The target is a bacterial chorismate mutase.

Target sequence: MGWGIRGIRGATTVEENSAAAIEQAVVELLEELSRRNRLNCADIGCVIFTATADLDAIFPSQAARLNLPGWEQVALLDLTQMAVPGSLPRCVRVLLQVNTDLPQQAIHHVYLRGAQHLRPDRLPVSN

Starting binder: NNESGLSEEEIVEIAARIVAEVEILHGKPIDEKSAKFLFRFAARDLKDGISEDEVIDNLLWVLR

Modelled complex:
């Protein structure tokens, strides 16, 4: 029952390339990740966002800092998602590194909106 | 999906009471940004069927 480092994954899709739409989707995703995993910002080591190239109206990290209490102090990085043909458009993915006393099997990865098909155990071809 | 048996109106009412109680227990004023965050957090926990006492504990935890 000790504290350790865990990785937490999430993804969502955005209705359109606008700052408001990106903010709404990112905030929704981060709130659900925080809620499902009982996160306090003080326990987050870092957060990496990726966005597909069709989403460039605002940085996902800025959406977090503007809208979520305490996130202005979290180490955040925004990256462009690799363009793989056939992959999901208008998609934001996130990887959190956190300190927690949760075992790995209790970690809740969160996939929202159109990203629900990105869960590894739900992929139709590879399962 | 609403796993609580509570109406949307009941969830709003209960979440508002929880945030007010958390502000008292926290012992410091909670600004508008945080209050909105806590309200949404509480409403979602309530929809998942989490008890009011556990929701209060969750909110106090994230405020620490």
């Amino acid at each position: 029952m000790g504290w350790g480092i865990r990785g937490i994954r999430g993804a969502t899709t955005v209705e359109e390339n606008s700052a408001a739409a990106i903010e709404q989707a990112v905030v929704e995703l981060l709130e659900e990740l925080s809620r499902r995993n009982r996160l306090n910002c003080a326990d987050i080591g870092c957060v990496i966002f990726t966005a597909t190239a069709d989403l460039d109206a605002i940085f996902p990290s800025q959406a977090a800092r503007l809208n979520l209490p305490g996130w202005e102090q979290v180490a955040l990085l925004d990256l462009t998602q690799m363009a793989v043909p056939g992959s999901l458009p208008r998609c934001v993915r996130v990887l959190l590194q956190v300190n927690t006393d949760l075992p790995q099997q209790a970690i809740h990865h969160v996939y929202l909106r159109g990203a629900q098909h990105l869960r590894p155990d739900r992929l139709p071809v590879s399962n | 999906n609403n796993e609580s048996g509570l109406s949307e109106e009941e969830i709003v009412e209960i979440a508002a009471r929880i945030v007010a109680e958390v502000e008292i227990l926290h012992g410091k004023p909670i600004d508008e940004k945080s209050a909105k965050f806590l309200f949404r957090f509480a409403a979602r926990d309530l929809k998942d069927g989490i008890s009011e006492d556990e929701v209060i504990d969750n909110l106090l935890w994230v405020l620490r």

All structures and binding effects here are computed, not measured, and may be mistaken.

## Step 1: Asp45→Phe/Glu54→Arg

Binder Asp45 forms salt bridges with target Arg35 and Arg38, and binder Glu54 also pairs with Arg38. The double mutant is predicted to bind far more weakly than the starting design, which remains the incumbent. No reliable binding geometry emerges, probably because two acids facing arginines are lost and a repelling charge is added.

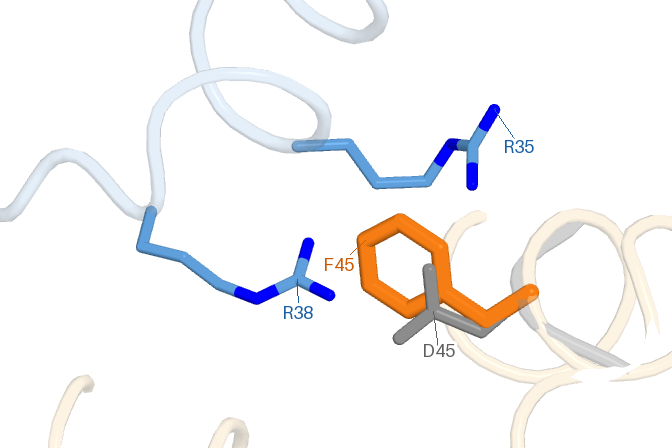
Asp45→Phe overlaid on the earlier pose, with the old side chain gray, the new one orange, and target Arg35 and Arg38 blue. Each close-up shows one of several predicted models, with close polar atoms joined by dashes; the text follows the consensus of the predictions, so the two can differ.

## Step 2: Arg40→Gln/Phe41→Tyr

In the binder's second helix, Arg40 pairs with target Glu31 and Phe41 rests against target Arg35. Predicted affinity is much lower with these mutations, and the variant cannot be placed with confidence. Glutamine's lack of charge is a plausible cause, though the tyrosine hydroxyl may also interfere.

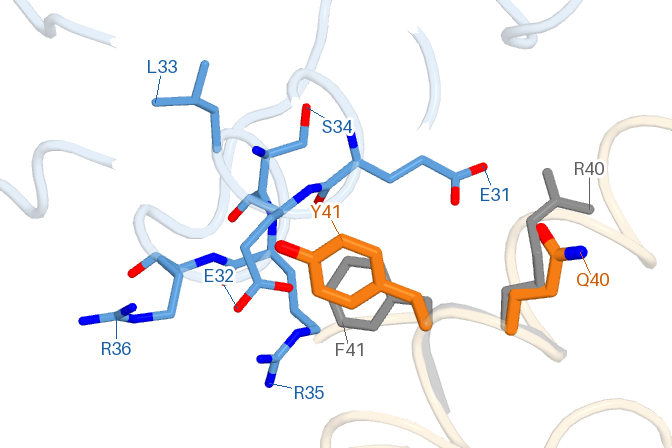
Arg40→Gln/Phe41→Tyr superimposed on the earlier pose, beside target residues Glu31 through Arg36.

## Step 3: Arg44→Tyr/Trp61→Asn

Binder Arg44 pairs with target Glu31 and touches Arg35, while binder Trp61 lies against target Trp3 and Arg38 and hydrogen-bonds to Arg38 and Asn40. The modelled interaction gets much weaker. Its geometry is uncertain, but losing both a charge pair and a broad aromatic surface could explain the decline.

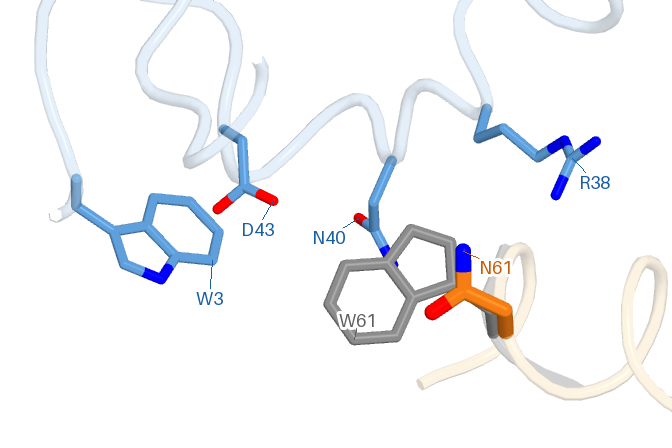
Trp61→Asn with target Trp3, Arg38, Asn40 and Asp43.

## Step 4: Asp48→Glu/Arg64→Tyr

Binder Asp48 makes a salt bridge to target Arg35; the binder's terminal Arg64 makes one to target Asp43 and touches Asn40. This combination is predicted to be strongly deleterious and yields no dependable pose. Glutamate keeps the charge but may overreach, while tyrosine cannot form an ion pair.

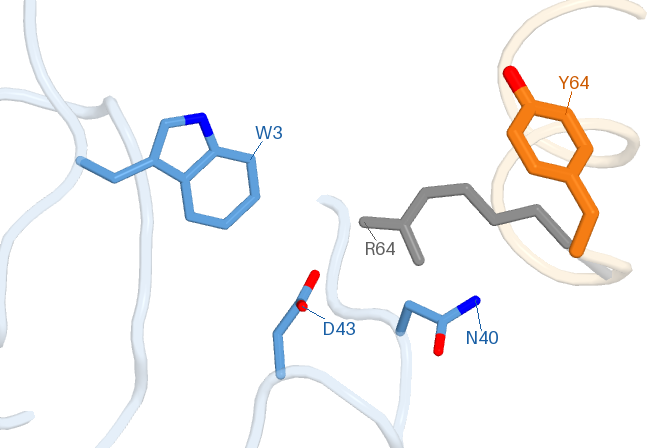
Arg64→Tyr laid over the earlier pose, with target Trp3, Asn40 and Asp43.

## Step 5: Phe37→Ile/Arg64→Leu

Binder Phe37 sits against target Glu31 and Pro69, and binder Arg64 meets target Asn40 and Asp43. The variant is expected to be a far weaker binder, so the starting design stays. Its placement is unresolved; the missing ring, the missing charge or both may be responsible.

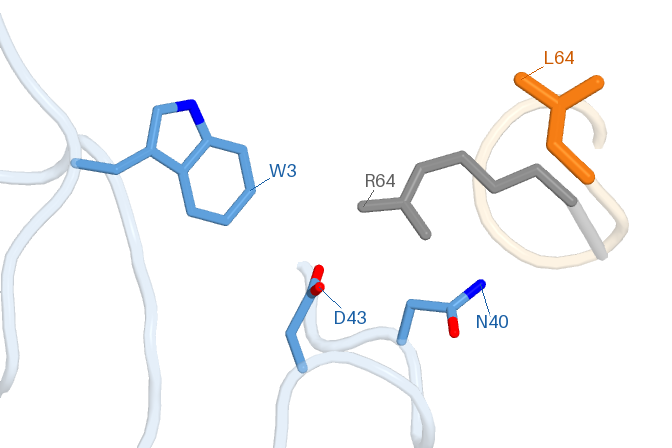
Arg64→Leu on the earlier pose, near target Trp3, Asn40 and Asp43.

## Step 6: Ser34→Thr/Phe41→Trp

Binder Ser34 only grazes target Pro69, and binder Phe41 contacts target Arg35. The mutant is predicted to bind more tightly and becomes the incumbent. Thr34 now lies against Pro69, Trp41 spans target Ser34 and Arg35, and binder Phe37 reaches target Leu68, although binder Asn58 and Arg64 lose some packing. The added methyl group and larger ring probably fill the interface better, but their contributions cannot be separated.

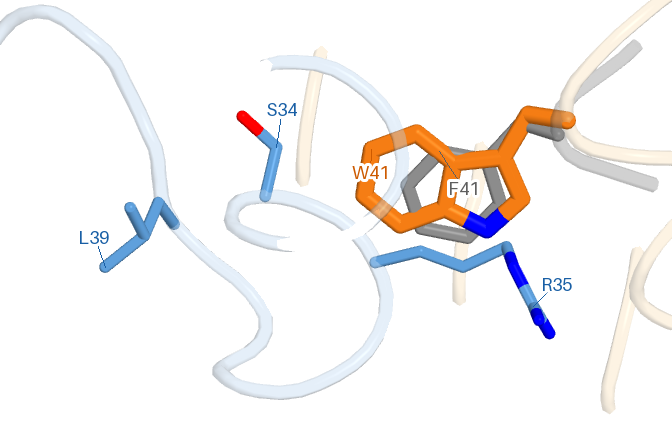
Phe41→Trp with target Ser34, Arg35 and Leu39.

## Step 7: Lys33→Arg/Arg44→Glu

Binder Lys33 hydrogen-bonds to the backbone of target Arg65 and runs along Asn67, Leu68 and Pro69; binder Arg44 pairs with target Glu31. Predicted affinity falls sharply, and no convincing complex forms. Glu44 would probably repel Glu31, and the bulkier arginine may fit poorly in the lysine's place.

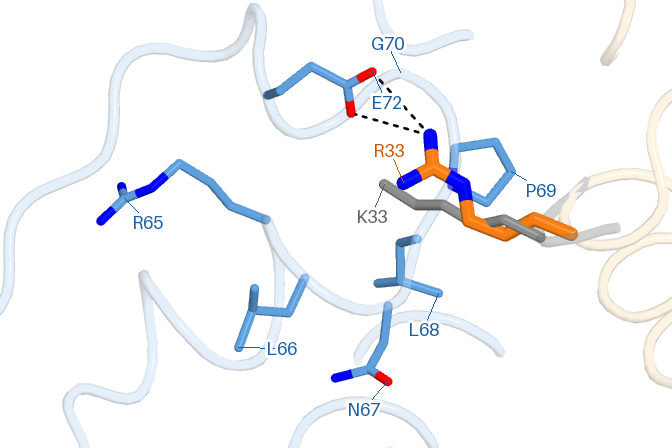
Lys33→Arg beside target Arg65 through Gly70, and Glu72.

## Step 8: Ile30→Leu/Asn58→Ser

Ile30, in a binder loop, has no lasting target contact, whereas binder Asn58 hydrogen-bonds to target Arg38. The modelled interaction gets stronger, and both mutations are carried forward. Leu30 also stays clear of the target, and Ser58 only brushes Arg38 here, though later models show a hydrogen bond. These contacts do not explain the gain.

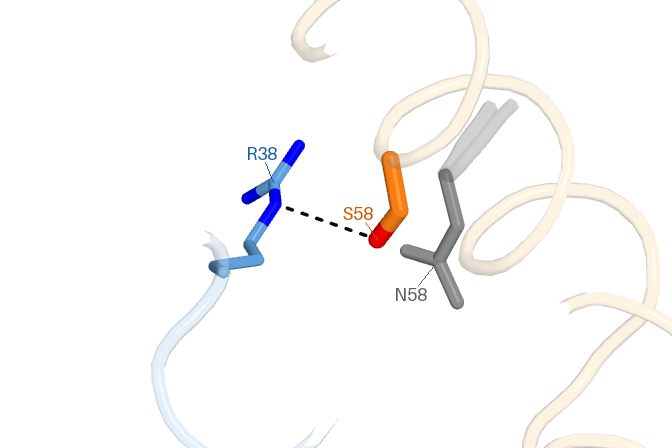
Asn58→Ser next to target Arg38.

## Step 9: Trp61→His/Val62→Ser

Both binder residues hydrogen-bond through their backbones to target Asn40, and Trp61 also engages target Trp3 and Arg38. The result is expected to be a stronger binder and takes over as incumbent. His61 keeps only the backbone bond, while Ser62 lightly touches target Leu39 and Asn40. Why this helps is unclear, but the indole appears dispensable, so its loss alone is unlikely to explain step 3.

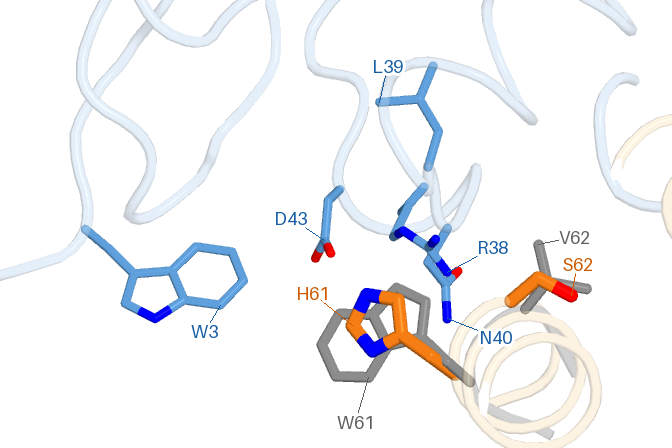
Trp61→His/Val62→Ser with target Trp3, Arg38, Leu39, Asn40 and Asp43.

## Step 10: Ser7→Thr/Leu59→Phe

Neither Ser7, in a binder loop, nor Leu59, in its third helix, consistently touches the target. Together the mutations are predicted to be highly deleterious. The new residues stay off the target too, but hydrogen bonds from binder Ser58 to target Arg38 and binder Arg64 to target Asn40 disappear, while binder Asp45 gains a salt bridge to Arg38. The larger Phe59 may shift the third helix.

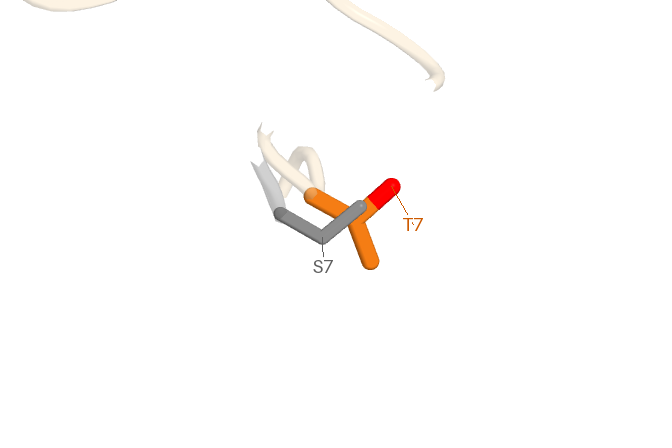
Ser7→Thr, with no target residue near enough to draw.

## Step 11: Ile24→Arg/Glu52→Pro

Ile24 and Glu52, in the binder's first and third helices, make no sustained target contact. Predicted affinity is essentially unchanged, and the incumbent stays. Neither replacement engages the target, which may be why such different chemistry is tolerated.

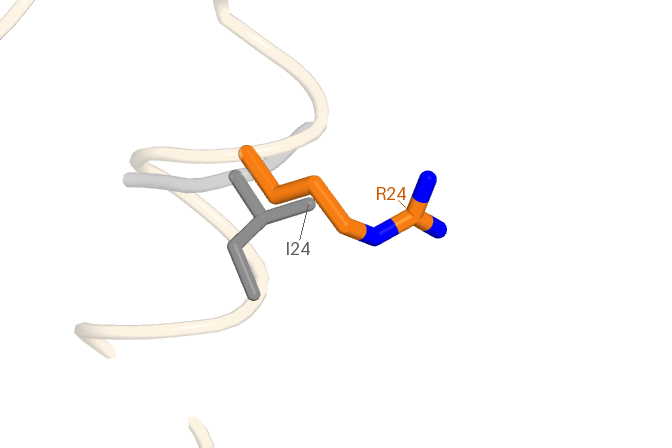
Ile24→Arg, with no target residue in drawing range.

## Step 12: Ile50→Ala/Arg64→Phe

Binder Ile50 occupies a loop off the interface, while binder Arg64 now hydrogen-bonds through its backbone to target Asn40. The variant is predicted to bind much more weakly. Phe64 loses that bond and merely skims Asn40, and Ala50 makes no stable contact. The chain end may be displaced, or alanine may loosen the binder's own packing.

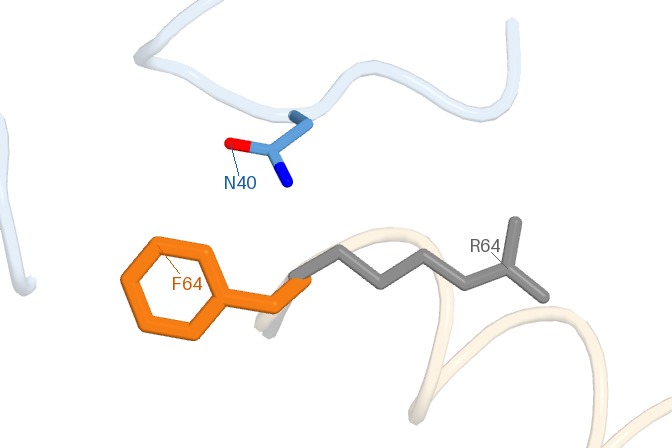
Arg64→Phe beside target Asn40.

## Step 13: Val12→Ala/Glu52→Pro

Val12, in the binder's first helix, lacks a persistent target contact, as does Glu52. The pair is predicted to be about neutral and is not retained. Both new residues remain off the interface. Proline often disrupts helices, but position 52 lies near the start of one, where it is usually easier to accommodate.

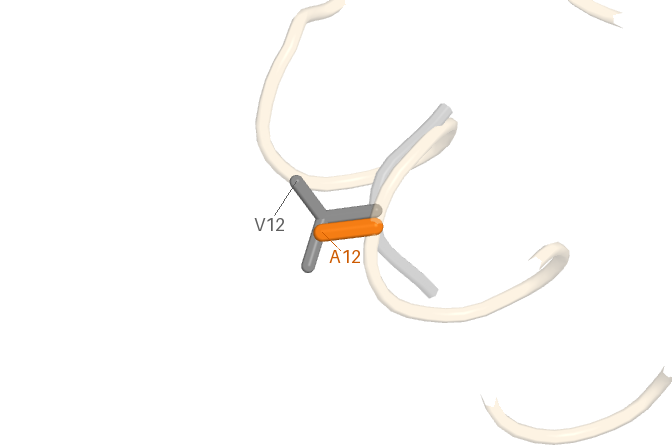
Val12→Ala, with no target residue close enough to show.

## Step 14: Lys33→Trp/Asp45→Leu

Binder Lys33 contacts target Arg65 and Asn67 through Pro69, and now pairs with Glu72; binder Asp45 pairs with target Arg35. The modelled interaction becomes far weaker, with no trustworthy arrangement of the two chains. The likely reason is that hydrophobic side chains cannot replace either salt bridge.

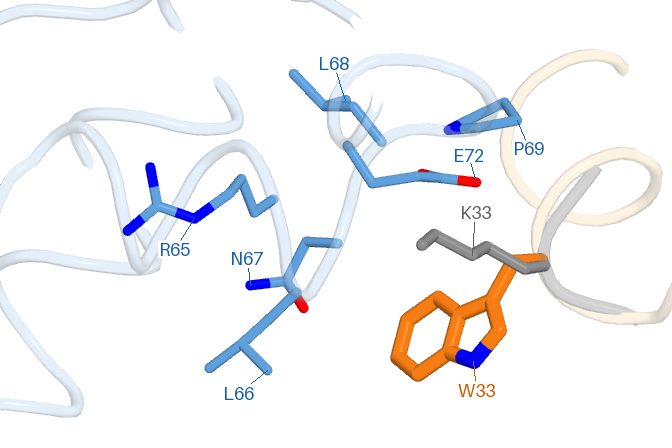
Lys33→Trp overlaid on the earlier pose, with target Arg65 through Pro69, and Glu72.

## Step 15: Asp45→Ala/Leu63→Asp

Binder Asp45 holds its salt bridge to target Arg35, while binder Leu63 only just reaches target Asn40. Predicted affinity is far lower after mutation, and the binding mode is uncertain. Every variant lacking Asp45 fares poorly, suggesting that its charge matters, although each carries a second mutation. Here Asp63 might also disturb the binder's fold.

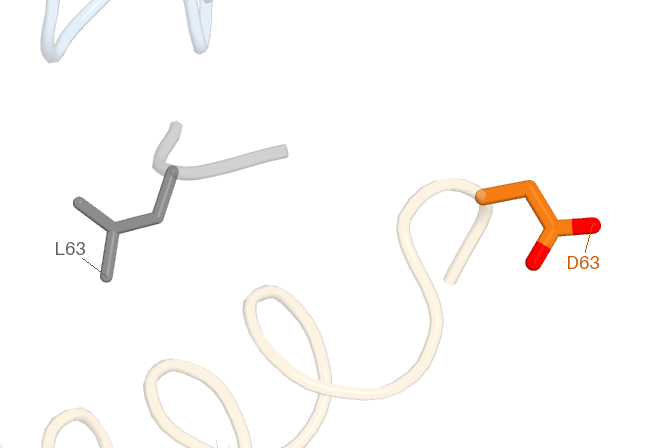
Leu63→Asp superimposed on the earlier pose, with no target residue near enough to appear.

## Step 16: His61→Thr/Ser62→Gly

The backbone of binder His61 hydrogen-bonds to target Asn40, and binder Ser62 grazes target Leu39 and Asn40. A much weaker binder is expected from these mutations, so the incumbent stands. Positions 61 and 64 lose their backbone bonds to Asn40, while Gly62 gains one; binder Lys33 and Asp45 add polar contacts to target Leu68 and Arg38, respectively. These mixed changes give no clear explanation, but threonine and glycine, both poor helix formers, may fray the helix end.

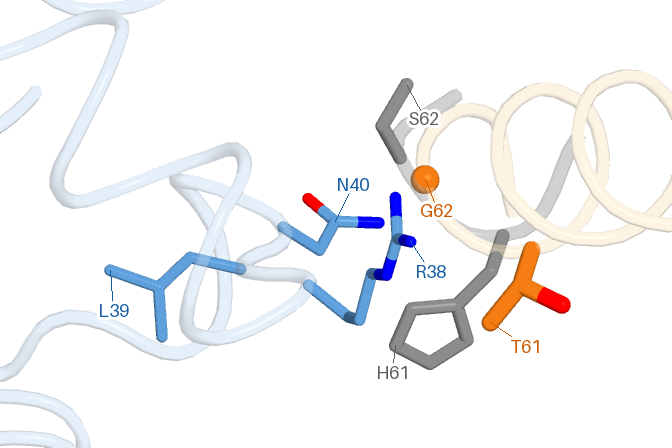
His61→Thr/Ser62→Gly with target Arg38, Leu39 and Asn40.

## What the target asks of a binder

The best design is the incumbent from step 9, carrying Ile30→Leu/Ser34→Thr/Phe41→Trp/Asn58→Ser/Trp61→His/Val62→Ser. It is predicted to bind far more tightly than the start, with a confidently modelled interface.

Final binder: NNESGLSEEEIVEIAARIVAEVEILHGKPLDEKTAKFLFRWAARDLKDGISEDEVIDSLLHSLR

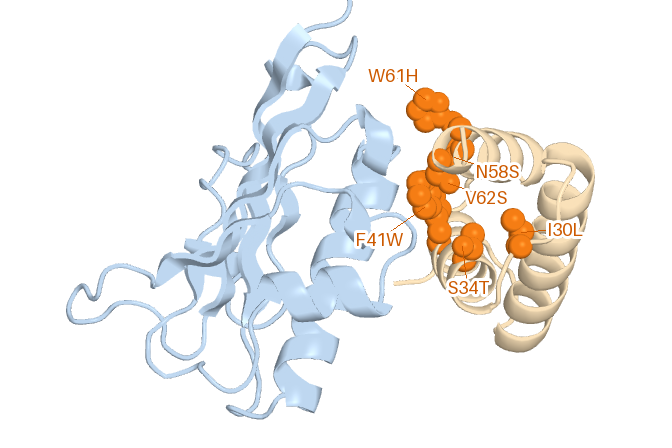
The final complex, with the target pale blue, the binder pale orange and side chains that differ from the start as orange spheres.

The predictions favor a second helix that complements the target's charges: basic Arg40 and Arg44 for target Glu31, acidic Asp45 and Asp48 for target Arg35, and Lys33 for target Glu72 and the Arg65 backbone. Aromatic residues supply packing, with Phe37 against target Glu31, Leu68 and Pro69, and Trp41, introduced alongside Thr34, across target Ser34, Arg35 and Arg38. Toward the binder's end, the models favor a small polar Ser58 facing target Arg38, and a His61–Ser62 pair, with the backbones of His61 and Arg64 bonded to target Asn40.

Because the mutations come in pairs, individual roles remain inferences. The predictions argue against removing or reversing the second helix's interface charges, putting aromatic or aliphatic residues at position 64, and making changes likely to crowd or fray the third helix, even at positions that do not touch the target.